A leucine in a surface loop sits at the center of the site considered here, on a DUF4280 domain-containing protein from Clostridium. A 72-residue minibinder meets this leucine with both a strand and a helix, and reaches across to a neighboring loop that carries a tyrosine. All structures and binding effects below are model predictions, and experiments might show something different.

The target's sequence: MIGSAAYVVRGARMVCNKGTEITRINLPASHGSYSKGNPIMIESDNVVGPNISEFGICSGACPSNGSNEKTKRCQIRILNKWLNAKEDTLIDGGAALTTASILICAYGGVIRFITDGQE

The starting binder: RIIVANEPGFDPRASLERTARRLGVPDPERFVAVLERLLREAARAGPDLPPGFRRLEPNTFEADLAEVPELQ

The two are predicted to dock like this:
Amino acid sequence: MIGSAAYVVRGARMVCNKGTEITRINLPASHGSYSKGNPIMIESDNVVGPNISEFGICSGACPSNGSNEKTKRCQIRILNKWLNAKEDTLIDGGAALTTASILICAYGGVIRFITDGQE
Amino acid sequence: RIIVANEPGFDPRASLERTARRLGVPDPERFVAVLERLLREAARAGPDLPPGFRRLEPNTFEADLAEVPELQ
Repeated sequence: MIGSAAYVVRGARMVCNKGTEITRINLPASHGSYSKGNPIMIESDNVVGPNISEFGICSGACPSNGSNEKTKRCQIRILNKWLNAKEDTLIDGGAALTTASILICAYGGVIRFITDGQE
Repeated sequence: RIIVANEPGFDPRASLERTARRLGVPDPERFVAVLERLLREAARAGPDLPPGFRRLEPNTFEADLAEVPELQ
């Protein structure tokens, strides 16, 4: 039995360790490859808006935009590709994401998958 | 290895070109042409896939590049 992380597809649920809400990774335009009918995500799918949504209320370093500091909204800021992608497996020129992949928010959050999106 | 698709209305050439650049292959044009042809053959072949290819979905394939003779 070979234990490895599963490929992540559109719709996989994510959490931020500084956030209050679960979100789903999105992919407006498929990279062309699918698993169980869903498009597979890759390391460059790190764009706030198209791929990544806000995680609710931020307990990290997100700016206070005139709001109470204890209720500041997630203002996620991503500067790097997904980490720990499957480097030996390329889709559309990028390494495929797995459930072991993580994304770092500039305001101190670590984003992780809690599902692979494949059911 | 790579994962590629040949869905109706999808042109895999641009995707394969990006993959060729990422891998730094010696002859990107040949890499793309060979794989594009093999991908079309795999899409038509049913159970008889080209060497190195494995079907993940009806139109999505995994190709282990070390096992593809024409790329050696």

The binder's first strand makes backbone hydrogen bonds with that leucine, the target's Leu90, while its first helix lies over the target's Leu90, Asp92 and Gly93. The binder's second and third strands face the other target loop, around Tyr34. Every edit is in the binder, and each mutant is compared with the working design, the best one found up to that point.

The first mutant combines N6E, E7R and E57D. Loop residue Asn6 has no steady contact, its neighbor Glu7 rests on the target's Tyr34, and Glu57, in the second strand, touches Tyr34 and Ser35 and hydrogen-bonds to the Lys36 backbone. The combination is computed to be favorable and becomes the working design. Glu6 stays free, Arg7 adds a hydrogen bond to the target's Gly32 backbone, and Asp57 gives up Ser35 but bonds to the backbones of both Lys36 and Gly37. The shorter carboxylate may fit this loop better, although the edits cannot be credited separately.

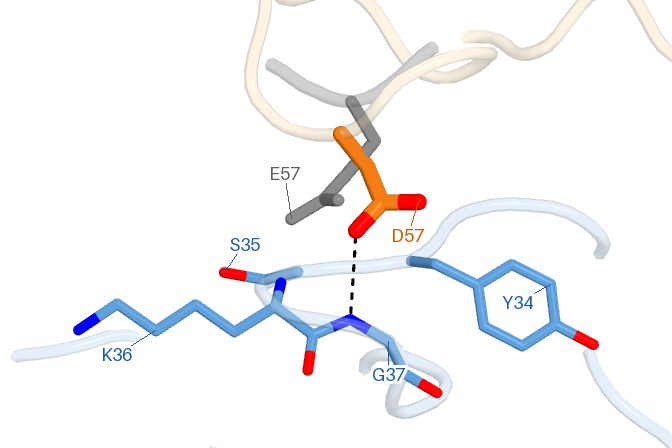
E57D beside the target's Tyr34, Ser35, Lys36 and Gly37, with the old side chain gray, the new one orange and target residues blue. Here and below, any dashes link polar atoms that lie close in one sampled model; the text goes by what most predictions agree on, which may be fewer bonds.

I3L changes a first-strand isoleucine that nestles against the target's Tyr7, Ile40, Thr89 and Ile91. The predicted effect is negative. Leucine keeps Tyr7, Ile91 and the backbone pairing with Leu90, and picks up Ser33, but loses Ile40 and Thr89. Moving the side chain's branch outward by one carbon probably alters its fit in this largely hydrophobic patch.

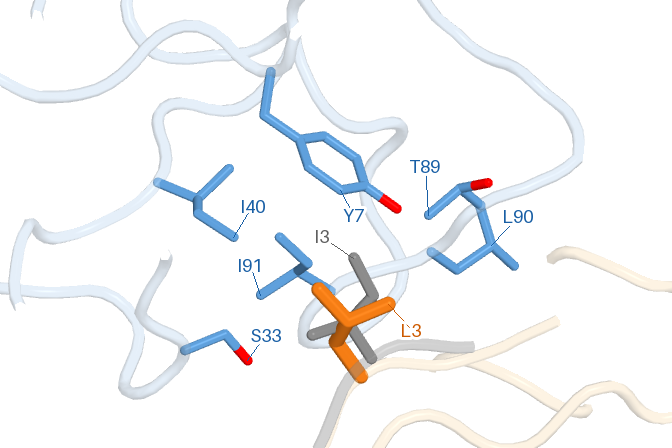
I3L among the target's Tyr7, Ser33, Ile40, Thr89, Leu90 and Ile91.

The next mutant carries I3E, D57E and E62Q. Ile3 occupies the patch just described, Asp57 holds the target's Lys36 and Gly37 backbone, and Glu62, in the third strand, hydrogen-bonds to the target's Tyr7. By the model, this mutant is far less likely to bind, and no reliable complex emerges. Burying a charge among hydrophobic side chains is a plausible cause, but the other edits may contribute.

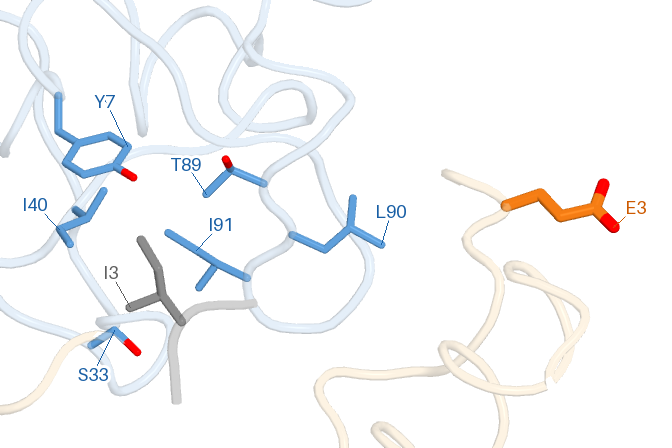
I3E overlaid on the earlier pose, near the target's Tyr7, Ile40 and Ile91.

V4Q is paired with D57E, altering a first-strand valine that only grazes the target's Ser33 and the aspartate that grips the Tyr34 loop. The pair is expected to hurt badly, leaving the binder's placement uncertain. Glu57 was workable in the starting design, so losing a good strand-forming valine may be part of the problem.

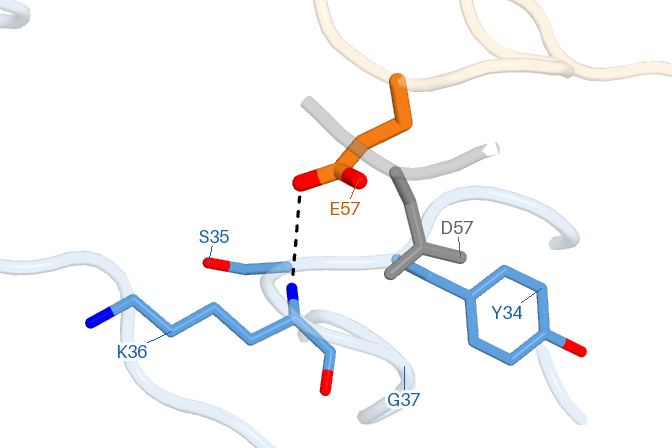
D57E beside the target's Tyr34, Ser35, Lys36 and Gly37.

F53W enlarges an aromatic residue in the second strand that has no lasting contact with the target. The edit is computed to be favorable and joins the working design. Trp53 does not reach the target either, though the binder's Arg1 gains a hydrogen bond to the target's Thr89. Better packing within the binder is possible, but the contacts do not establish a cause.

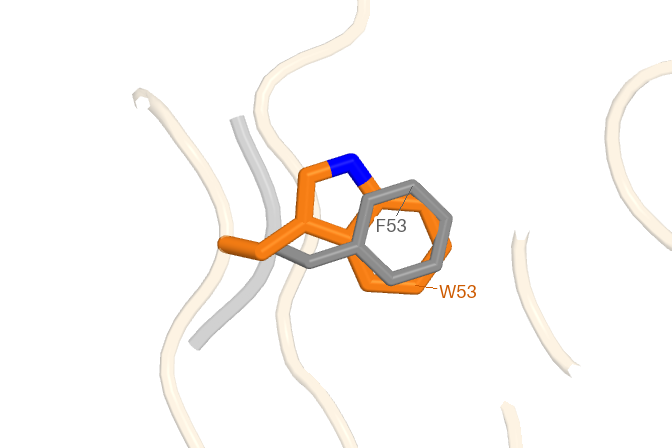
F53W, with no target residue close enough to draw.

V4Y, R18K and T19Y come together. Val4 is at the fringe of the interface; in the helix, Arg18 forms a salt bridge with the target's Asp92, while Thr19 touches Leu90 and hydrogen-bonds to the Gly93 backbone. The predicted effect is strongly negative, with no dependable pose. Lysine keeps the charge but not arginine's geometry, and tyrosine may be too large where threonine approaches the target so closely.

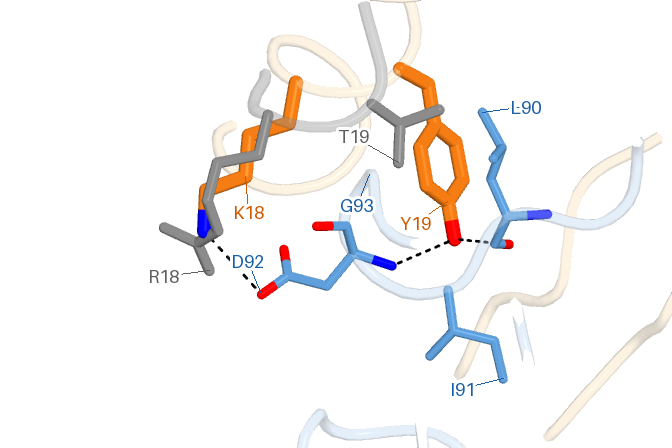
T19Y and R18K facing the target's Leu90, Ile91, Asp92 and Gly93.

I3L is now tried with Trp53 present, again replacing the isoleucine that touches the target's Tyr7, Ile40, Thr89 and Ile91. Here it is computed to be strongly unfavorable. Leu3 packs only against Ser33 and Ile91, though its backbone still pairs with Leu90. The binder also loses Arg1's hydrogen bond to Thr89 and Thr60's contact with Tyr34, suggesting a looser seating in this background.

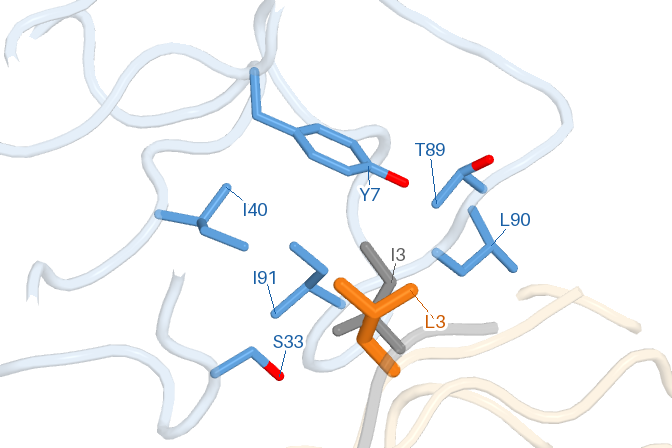
I3L near the target's Tyr7, Ser33, Ile40, Thr89 and Ile91.

Another mutant joins I3L, in the same patch, to R21A, which shortens a helix residue with no steady target contact. It is less likely to bind than the working design, by the model, though the drop is smaller than with I3L alone. Leu3 now retains the target's Tyr7 while still missing Ile40 and Thr89. Ala21 touches nothing on the target, so any compensation is presumably indirect.

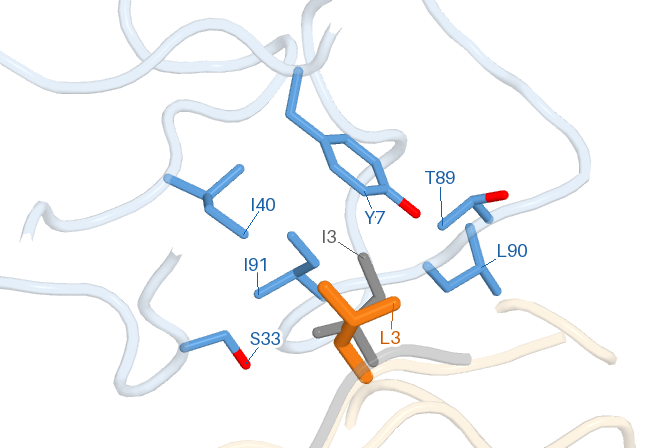
I3L with the target's Tyr7, Ser33, Ile40, Thr89 and Ile91.

D57S removes the carboxylate from the residue that lies against the target's Tyr34 and bonds to the Lys36 and Gly37 backbone. This is expected to hurt greatly. Serine forms a hydrogen bond to the Tyr34 backbone instead, and the earlier contacts vanish. A short, neutral hydroxyl seems a poor substitute for a carboxylate that can accept bonds from successive backbone NH groups.

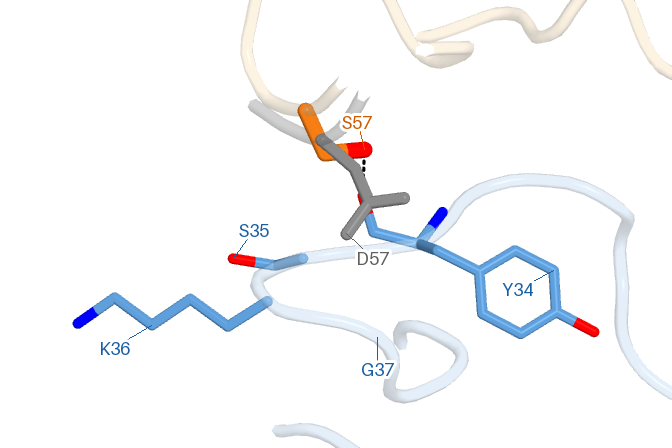
D57S beside the target's Tyr34, Ser35, Lys36 and Gly37.

P12A replaces a proline in the first helix that makes no steady contact with the target. The predicted effect is strongly negative, and the model cannot place the binder with confidence. Contacts offer no explanation; proline's rigid ring may help set the start of the helix.

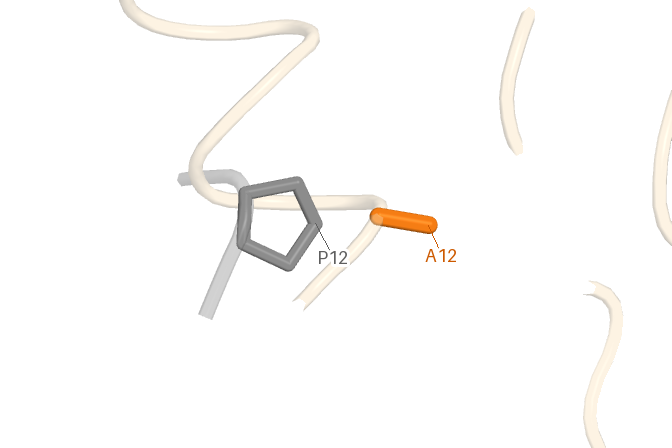
P12A overlaid on the earlier pose, with no target residue close enough to draw.

D57T puts a branched, hydroxyl-bearing residue in place of the aspartate that holds the target's Tyr34 loop. The mutant is computed to be very unfavorable. Thr57 has no stable contact, and the losses spread: Ile3 leaves the target's Tyr7 and Ile40, and Thr19 leaves Leu90. Together with the serine result, this suggests that the carboxylate helps position the whole binder.

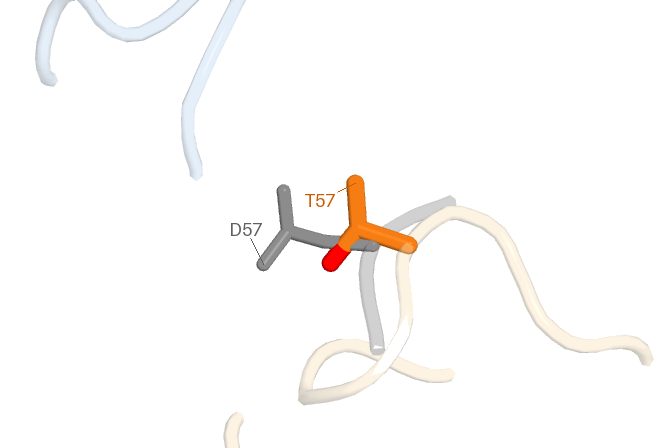
D57T with the earlier binder overlaid on the new pose and no target residue close enough to draw.

R18T and R22Y change two helix arginines. Arg18 pairs with the target's Asp92, while Arg22 forms salt bridges with Glu43 and Glu87, lies over Leu90 and Gly93, and bonds to the Gly93 backbone. By the model, binding becomes far less likely, and no trustworthy pose is found. Neutral replacements probably leave this acidic surface without its partners, though the share of each edit is unknown.

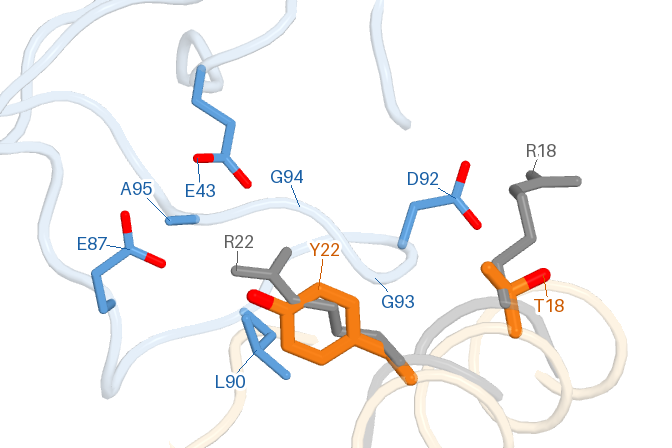
R22Y and R18T opposite the target's Glu43, Glu87, Leu90, Asp92 and Gly93.

R7K, F10L and L23E affect both sides of the interface. The loop residues Arg7 and Phe10 rest on the target's Tyr34 and Gly32, respectively, and Leu23 in the helix meets the target's Leu90. The set is expected to hurt severely and yields no convincing complex. Glu23 would put a charge against a leucine and near an acidic surface, a likely liability that this mutant does not isolate.

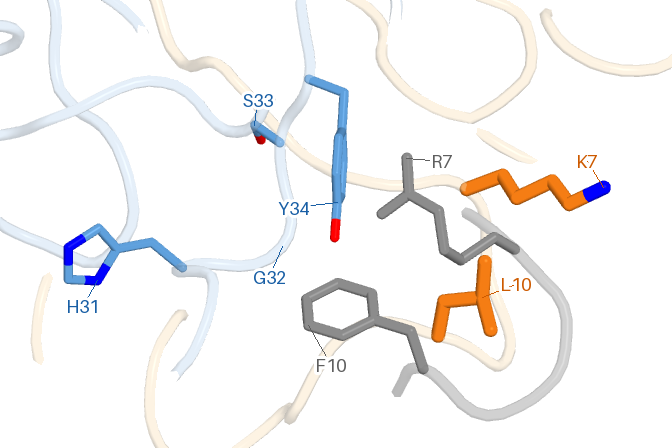
R7K and F10L overlaid on the earlier pose, by the target's His31, Gly32, Ser33 and Tyr34.

F10W and R54H replace the phenylalanine over the target's Gly32 and a second-strand arginine that just brushes the target's Tyr7. The predicted effect is about neutral, so the working design stays. Trp10 covers His31 as well as Gly32, His54 has no steady contact, and Arg1 loses its bond to the target's Thr89. There appears to be room for a larger ring, without a net gain in this pairing.

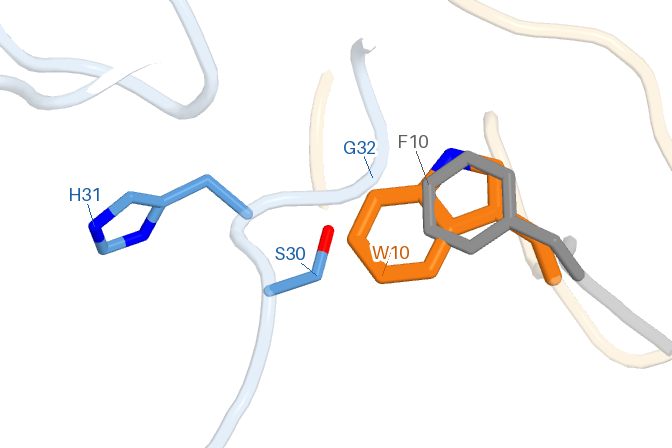
F10W over the target's Ser30, His31 and Gly32.

R7Y and R18S exchange the arginine on the target's Tyr34 and the one paired with Asp92. The mutant is computed to be highly unfavorable, and its position on the target is unresolved. Serine cannot preserve the salt bridge, which may explain the result, but every mutant that changes Arg18 carries other edits too.

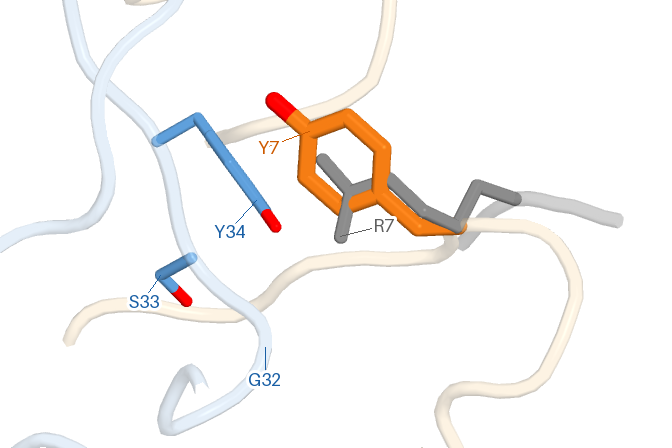
R7Y overlaid on the earlier pose, near the target's Gly32, Ser33 and Tyr34.

I3L is next combined with A63V. Ile3 still touches the target's Tyr7, Ile40, Thr89 and Ile91, whereas Ala63, in the third strand, has no steady contact. The pair is expected to help and becomes the working design. Leu3 meets Tyr7, Ser33 and Ile91, just as it did alongside R21A, and Val63 stays off the target. Because I3L alone was predicted to hurt this same background, the comparison points to Val63, which may steady the strand or support the leucine's fit.

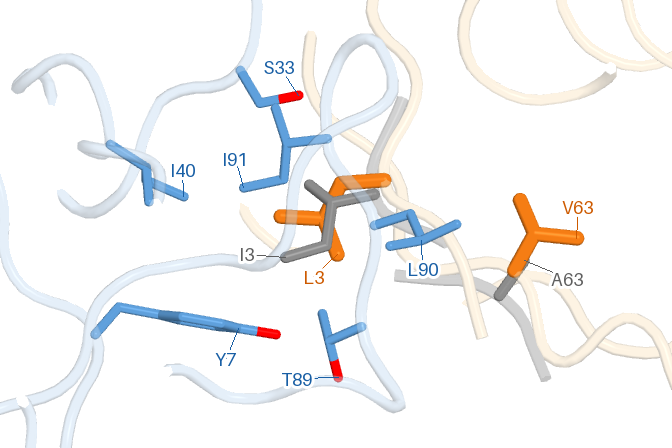
I3L and A63V, with the target's Tyr7, Ser33, Ile40, Thr89 and Ile91.

I2R, L3I and D57S alter a first-strand residue that skims the target's Leu90, the leucine against Tyr7, Ser33 and Ile91, and the aspartate on the Tyr34 loop. The predicted effect is strongly negative. The strand slips by one residue: Arg2 takes over Arg1's contacts and adds a salt bridge to the target's Asp88, Val4 pairs with Leu90, and Ile3 is left almost clear of the target. Ser57 keeps only the Tyr34 contact. Both the shifted pairing and the lost carboxylate are plausible costs.

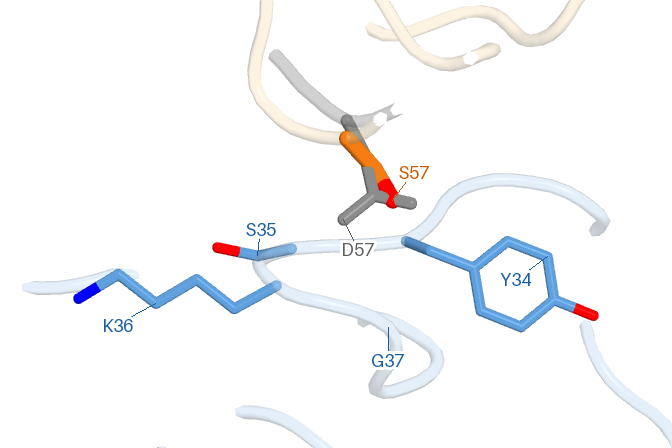
D57S near the target's Tyr34, Ser35, Lys36 and Gly37.

L56E introduces a charge where a second-strand leucine leans on the target's Tyr7. The edit is computed to be unfavorable. Glu56 keeps that contact and adds a hydrogen bond to Ser35, but the new bond may not repay the cost of drawing a carboxylate out of water beside an aromatic ring.

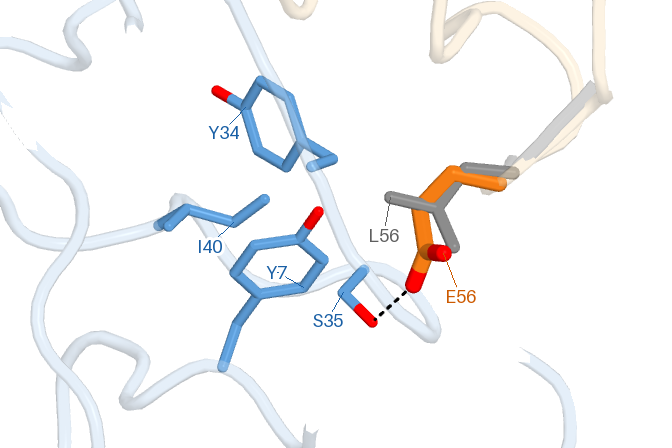
L56E among the target's Tyr7, Tyr34, Ser35 and Ile40.

The best design overall therefore carries I3L, N6E, E7R, F53W, E57D and A63V. By the model, it is far more likely to bind than the starting design, and its interface is predicted with confidence.

Its sequence: RILVAERPGFDPRASLERTARRLGVPDPERFVAVLERLLREAARAGPDLPPGWRRLDPNTFEVDLAEVPELQ

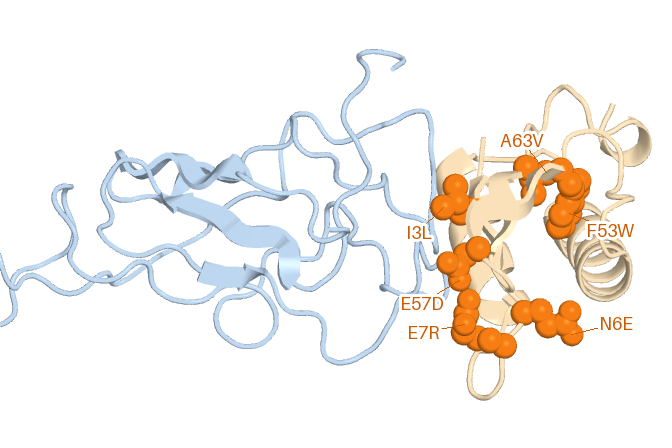
The whole final complex, with the target pale blue, the binder pale orange and side chains that differ from the start as orange spheres.

For this target, the predictions favor a first strand that pairs with the Asp88 to Leu90 backbone through binder positions 1 and 3. Position 3 calls for an aliphatic side chain against the target's Tyr7 and Ile91, with leucine preferred only in company with Val63. Position 57 is best served by an aspartate facing the Lys36 and Gly37 backbone, and position 56 by a hydrophobic residue on Tyr7.

On evidence from combined edits, the favored helix keeps Arg18 and Arg22 opposite the target's Asp92, Glu43 and Glu87, with a compact Thr19 and a nonpolar Leu23 beside Leu90. The binder's loop offers Arg7 to Tyr34 and an aromatic residue at position 10 to Gly32. Away from the interface, the predictions also favor Pro12 and Trp53. They argue against serine or threonine at position 57, acidic side chains on the hydrophobic patches, removing the helix arginines that form salt bridges, and edits that shift the first strand's pairing.